# Side-Chain Substitutions in a Nanobody Against a DUF59 Protein

The target is a DUF59 domain-containing protein from Thermoprotei.

Target sequence: MASLINEAIELYNRFRAPEAKAKLVKIERDKVYVLFEGTFCETCGINDWVEDFKYVLEDLNAKAELEGILEPADGSEHVRIGIFKIKS

Starting nanobody, numbered sequentially along the chain: QVQLVESGGGLVQAGGSLRLSCAASGYEHLVLYIGWFRQAPGKEREGVAAMVGEEDIELYADSVKGRFTISRDKGKNTVYLQMDSLKPEDTATYYCAAWQLQDPGSIIDHWGQGTQVTVSS

Folding the sequences together gives this model.
Amino acid sequence: MASLINEAIELYNRFRAPEAKAKLVKIERDKVYVLFEGTFCETCGINDWVEDFKYVLEDLNAKAELEGILEPADGSEHVRIGIFKIKS
Amino acid sequence: QVQLVESGGGLVQAGGSLRLSCAASGYEHLVLYIGWFRQAPGKEREGVAAMVGEEDIELYADSVKGRFTISRDKGKNTVYLQMDSLKPEDTATYYCAAWQLQDPGSIIDHWGQGTQVTVSS
């Protein structure tokens, strides 16, 4: 699990930084919490940039689902935590 | 040795309010990444709110956005979760957790004992 997630983070950052940068927060069994920060596209797709991590996991042959996003109340900050469930 | 102690849970009627506290001890420095998680019986643990970074950026799950407010007392190294407009679906055991991005793997897997919140209809 941890080596897969670290590879996904490296791959994500290689192709999406500096617009979005991923940092590992926590792995708990089949759940992965990832911090995302960057400039993003503030008006059209911040959560799409978070969801892209799911597709990076799929490119690494892991089935994943985005279960939720922790986001700022007023949308003024460029930080998110994505919550991903890794499926068997 | 990091310790997290939750308090403030209880029984409340729908529409009511509660304030949870998470006292952090054993940290050499101010905890920069701390959050609230909850688990209802028969359900998986889910993220509720987090406070991240030196700027105290507040993050929320969509289901609690506008109703819950995370805050911090830096002098006491304590984080609070103000829960307003409570609903029966907020019934769960609430846990705080802390992490530091400097450690190998950028994970600190420390949880509090949990505090029960029960919202009656």

All structures and binding effects here are model predictions, and experiments might show otherwise.

## Step 1: S106R

S106R in CDR3 leaves predicted binding essentially unchanged. Ser106 only grazes target Leu24 and Val25, and arginine finds no lasting partner. The starting design remains the reference, the best design so far.

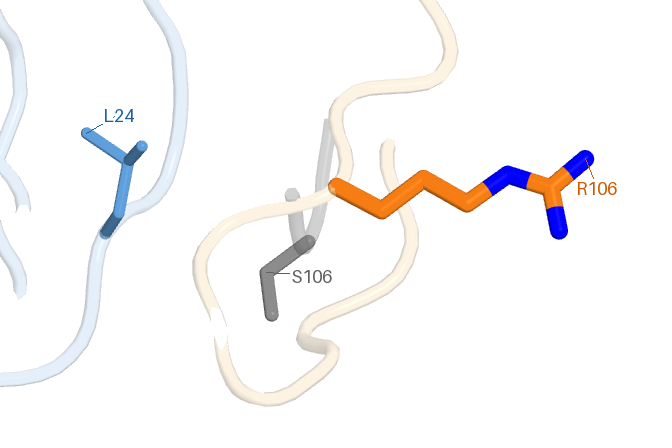
S106R near target Leu24, with the old side chain gray, the new one orange and target residues blue. In every panel, a dashed line is a polar contact in that particular model; the text counts only contacts that most of the models share.

## Step 2: E55R

E55R in CDR2 improves predicted binding. Glu55 has no stable contact, whereas Arg55 forms a salt bridge with Glu77 in a target loop. Offering this acidic residue an opposite charge probably explains the gain. The variant becomes the reference.

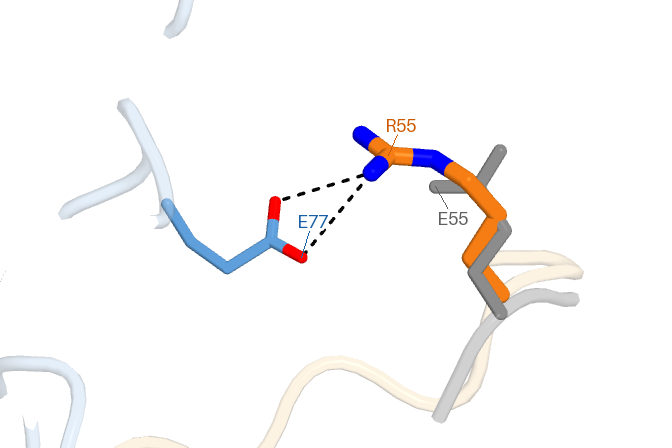
E55R with target Glu77.

## Step 3: Y33I and W99R

Combining Y33I in CDR1 with W99R in CDR3 makes little difference to the prediction. Nanobody Tyr33 brushes target Leu35, while Ile33 rests against target Val25. Arg99 keeps tryptophan's contact with Val25 and adds hydrogen bonds to the target backbone at Leu24 and Val25. However, nanobody Leu101 loses its packing against target Lys23 and Val25, perhaps cancelling any benefit. Neither substitution is kept.

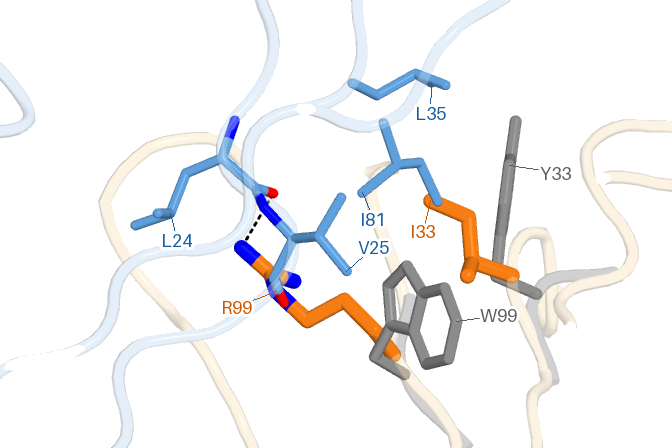
W99R and Y33I with target Leu24, Val25, Leu35 and Ile81.

## Step 4: W99R

W99R alone reduces predicted binding. Arginine again hydrogen-bonds to the backbone of target Leu24 and Val25, and nanobody Tyr33 now reaches Val25, but Leu101 loses touch with target Lys23. In this setting, the new bonds apparently do not repay the loss of tryptophan's broad nonpolar surface. Comparison with step 3 suggests that Ile33 offsets the cost. The reference stands.

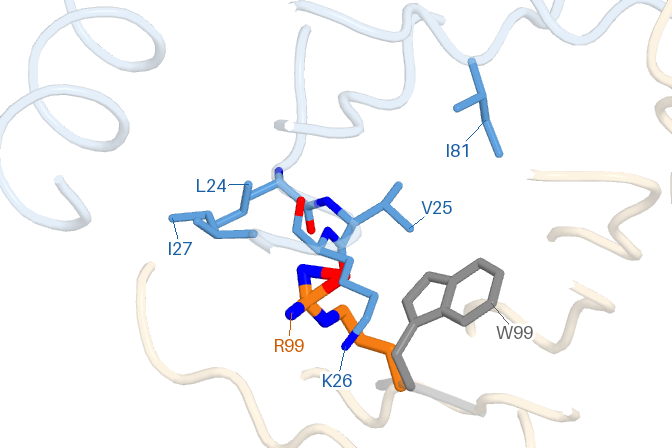
W99R with target Leu24, Val25, Lys26, Ile27 and Ile81.

## Step 5: L59M, W99Y, L101F and D109Y

L59M in CDR2, together with W99Y, L101F and D109Y in CDR3, gives a large predicted loss. In the reference, Leu59 nestles among target Leu70, Glu71, Pro72, Val79, Arg80 and Ile81. Trp99 and Leu101 cover target Val25, and Asp109 pairs with target Lys26. The variant cannot be placed reliably on the target, so no single substitution can be blamed. All are discarded.

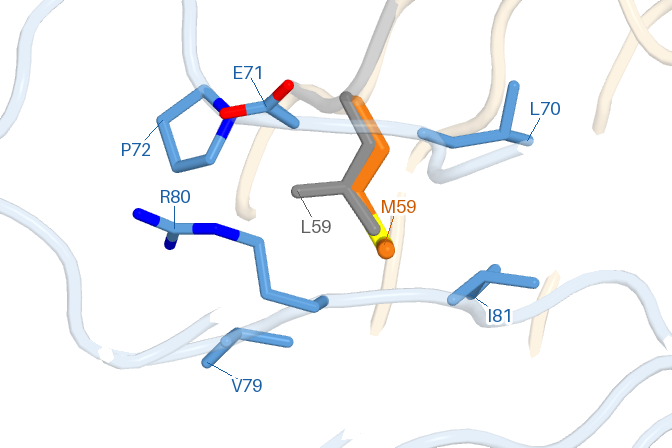
L59M, laid onto the earlier design's pose, with target Leu70, Glu71, Pro72, Val79, Arg80 and Ile81.

## Step 6: Y33L and L59R

The pair Y33L and L59R is strongly disfavored by the calculation. Again no dependable binding geometry emerges. Nanobody Tyr33 makes only a glancing contact, so the likelier cause is putting a charge into the largely nonpolar site occupied by Leu59, although that substitution is not isolated. The reference is retained.

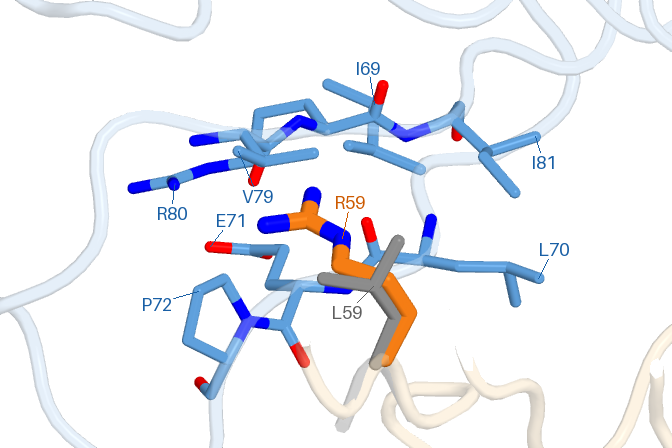
L59R, laid onto the earlier design's pose, with target Ile69 through Pro72 and Val79 through Ile81.

## Step 7: G105Y

With G105Y in CDR3, predicted binding stays about level. Gly105 skims target Asn6, and tyrosine lies against it more fully. This peripheral contact seems to add little, and glycine stays.

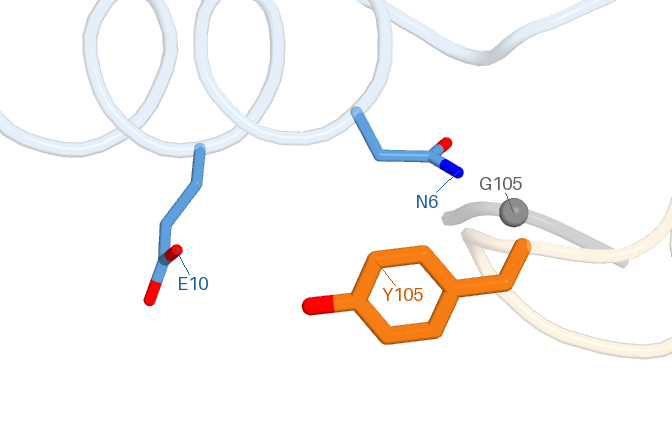
G105Y with target Asn6 and Glu10.

## Step 8: Y33I and E58P

Y33I with E58P in CDR2 brings no clear predicted gain or loss. Proline, like glutamate, only grazes target Glu71, Pro72 and Ala73. Ile33 meets target Val25 and Trp99 gains contact with target Lys26, but Leu101 again leaves target Lys23 and Val25. Packing appears to be traded rather than added, and the pair is dropped.

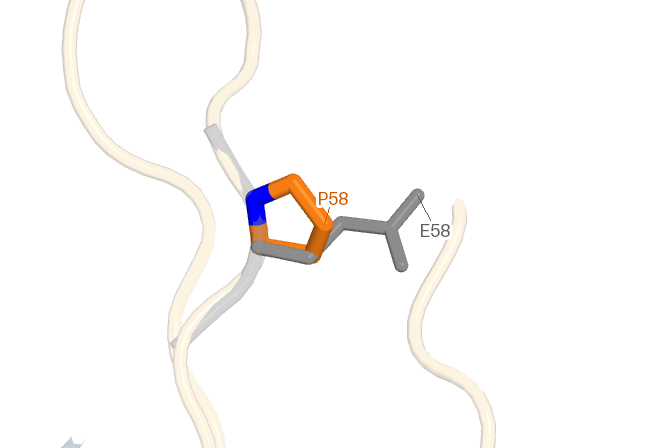
E58P, with no target residue close enough to be drawn.

## Step 9: G53L, R55S, I57T and W99Y

G53L, R55S and I57T in CDR2, combined with W99Y, come out far behind in the prediction. The resulting pose is too uncertain to interpret. Gly53 has no stable contact to lose, but serine cannot reproduce the Arg55 salt bridge. Threonine is also smaller and more polar than Ile57, which lies against target Glu77 and Val79, and tyrosine offers target Val25 a smaller ring. Any of these changes could contribute, and none is kept.

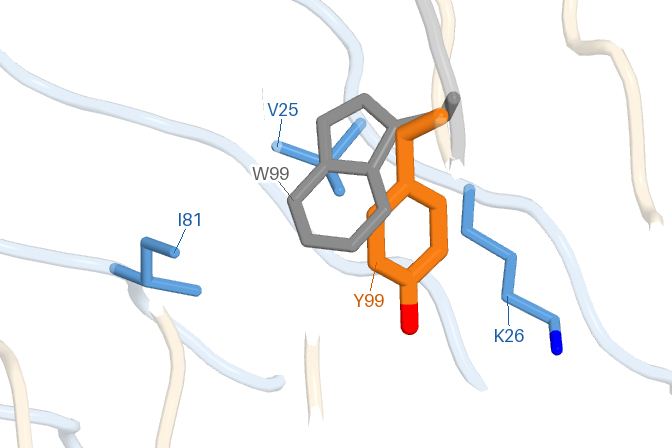
W99Y with target Val25, Lys26 and Ile81.

## Step 10: Y33I, W99R, L101E and D109W

Y33I, W99R, L101E and D109W together produce a large predicted gain. Ile33 and Arg99 engage target Val25 as in step 3. Glu101 replaces leucine's packing with a salt bridge to target Lys23, which may also ease repulsion between that lysine and Arg99. Trp109 gives up aspartate's salt bridge to target Lys26, but lies across Val25 and Lys26 and hydrogen-bonds to the Val25 backbone.

In the nanobody framework, Phe37 now reaches target Lys26 and Gly47 makes a backbone hydrogen bond with target Tyr33, although Arg45 approaches the like-charged Lys26. This variant differs from that of step 3 only by L101E and D109W, so one or both make the difference. It becomes the reference.

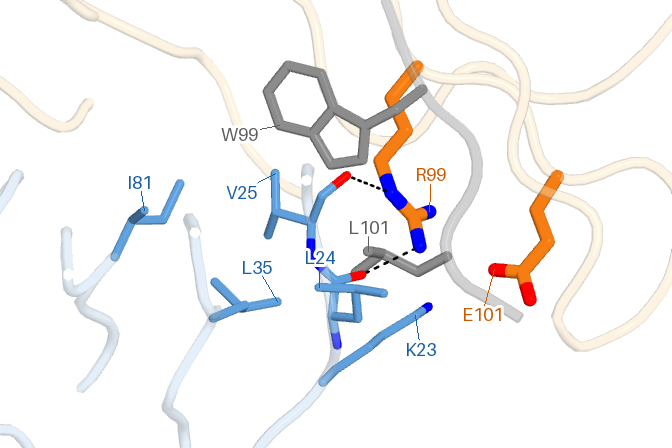
W99R and L101E with target Lys23, Leu24, Val25, Leu35 and Ile81.

## Step 11: G105Y

On the new reference, G105Y leaves predicted binding about the same. Neither glycine nor tyrosine holds a contact with the target. The newly gained Phe37 and Gly47 contacts disappear without evident cost, suggesting that they are secondary. Glycine is retained.

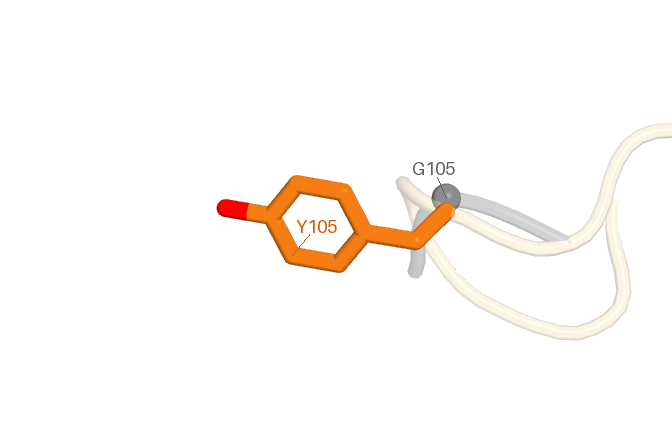
G105Y, with no target residue close enough to be drawn.

## Step 12: L32N and I107Y

L32N in CDR1 with I107Y in CDR3 comes out ahead in the prediction. Leu32 has no stable contact, and Asn32 merely brushes target Lys23. Ile107 contacts target Leu24, whereas Tyr107 extends along Leu24, Val25 and Lys26 and hydrogen-bonds to the backbone of target Ile27. Tyrosine is the likelier contributor, though the substitutions are not separated. Both enter the reference.

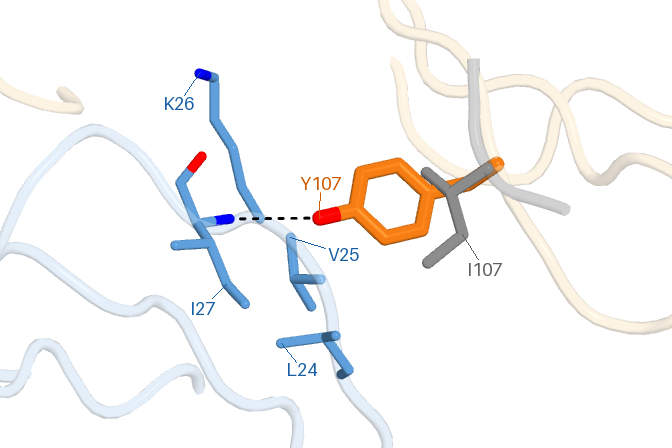
I107Y with target Leu24, Val25, Lys26 and Ile27.

## Step 13: I33T, R99Y, E101D and W109F

Predicted binding is sharply reduced by I33T, R99Y, E101D and W109F. Thr33, Asp101 and Phe109 all lose their predecessors' hold on the target. Tyr99 still touches target Val25 but lacks arginine's backbone hydrogen bonds. Several changes look conservative, yet aspartate is shorter than glutamate, and phenylalanine lacks tryptophan's ring NH. Reach and hydrogen bonding probably both matter, though the effects cannot be separated. The reference stands.

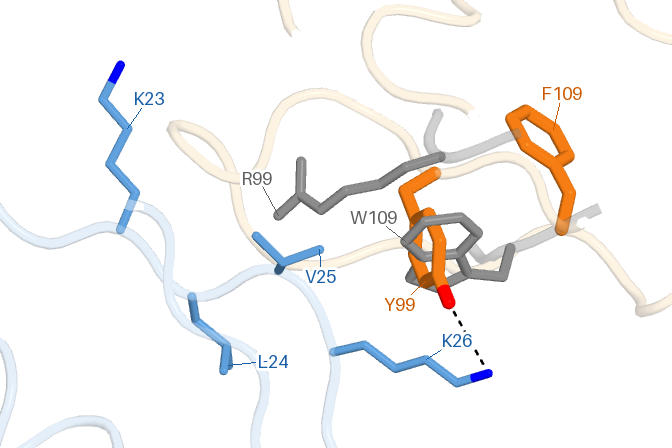
R99Y and W109F with target Lys23, Leu24, Val25 and Lys26.

## Step 14: E101L

Restoring leucine with E101L causes a large predicted loss. The salt bridge to target Lys23 vanishes, leucine finds no replacement contact, and Arg99 no longer lies against target Val25. This single substitution shows the value of Glu101 in this setting and suggests that it also helps position Arg99. Glutamate stays.

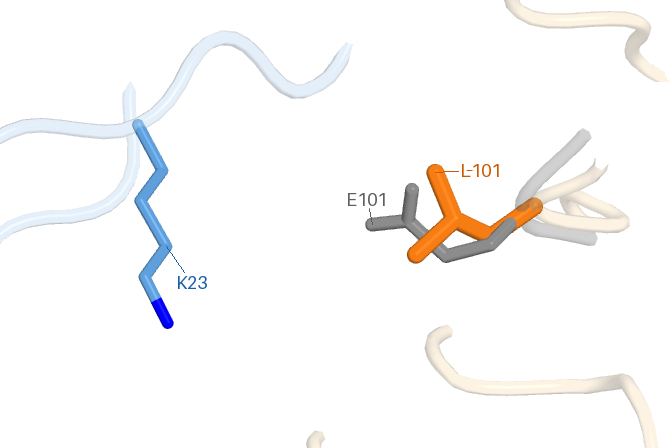
E101L with target Lys23.

## Step 15: R99D

The calculation strongly disfavors R99D. Aspartate removes the like-charge pairing with target Lys23, but it only grazes target Val25 and loses the backbone hydrogen bonds. Arginine's length and hydrogen-bond donors appear to outweigh that repulsion. Arg99 is kept, though step 4 shows that its value depends on its neighbors.

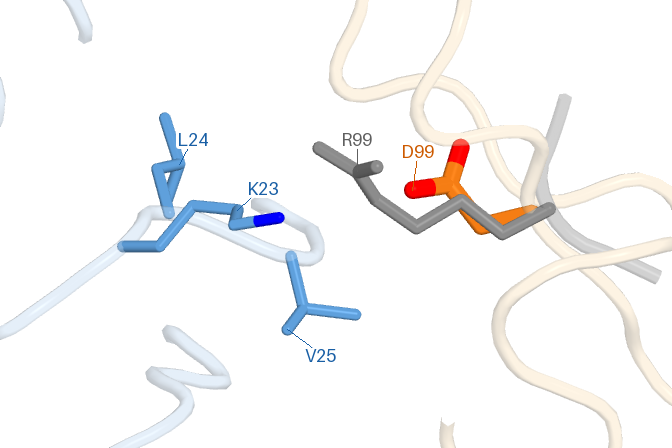
R99D with target Lys23, Leu24 and Val25.

## Step 16: Y107D

Y107D falls far behind the reference in the prediction. Aspartate retains only a faint contact with target Val25, losing the packing along Leu24 to Lys26 and the hydrogen bond to Ile27. A short, charged side chain seems unable to cover this stretch, which supports the role proposed for tyrosine in step 12. Tyr107 is retained.

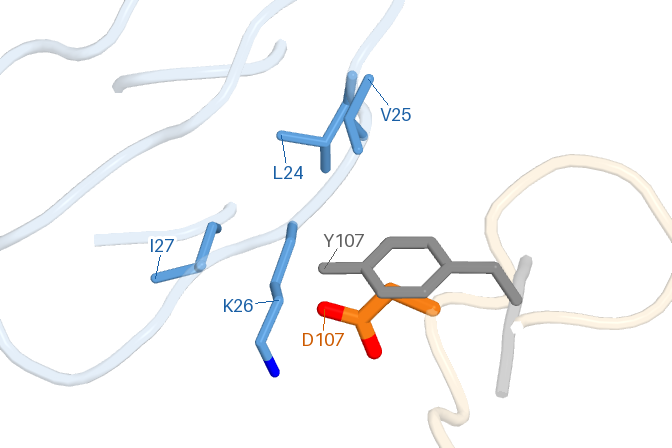
Y107D with target Leu24, Val25, Lys26 and Ile27.

## The resulting design

The best design is that of step 12, carrying L32N, Y33I, E55R, W99R, L101E, I107Y and D109W. Its predicted binding is far better than that of the starting nanobody, and its interface is modelled with confidence.

Final sequence: QVQLVESGGGLVQAGGSLRLSCAASGYEHLVNIIGWFRQAPGKEREGVAAMVGERDIELYADSVKGRFTISRDKGKNTVYLQMDSLKPEDTATYYCAARQEQDPGSYIWHWGQGTQVTVSS

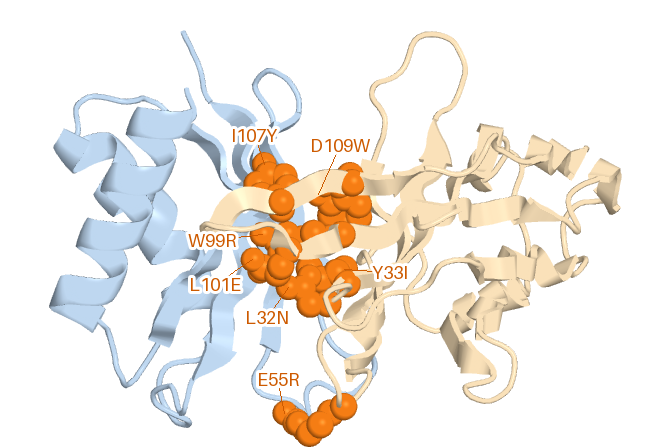
The final complex, with the target pale blue, the nanobody pale orange and side chains that differ from the start as orange spheres.

## What this target wants from a binder

The predictions favor covering the target strand from Lys23 to Ile27 with side chains that combine packing and hydrogen bonds to its backbone. In the nanobody, this means a long donor at 99 (arginine) and large polar aromatics at 107 (tyrosine) and 109 (tryptophan), with nonpolar Ile33 against target Val25. Glutamate at 101 pairs with target Lys23, and Arg99 is favored only as part of this group.

On the CDR2 side, the predictions favor arginine at 55 opposite target Glu77, and are consistent with keeping nonpolar Ile57 and Leu59 against the patch around target Val79. The framework, never varied here, supplies salt bridges from Glu44 to target Lys31 and Lys85, from Arg45 to target Glu28, and from Lys65 to target Glu71.

The calculations argue against aspartate at 99 or 107, leucine at 101 in the final setting, and shrinking several strand-facing residues at once. Both variants that replace Leu59 fare badly, though each carries other changes. Added bulk at 105 or 106 brings no predicted benefit.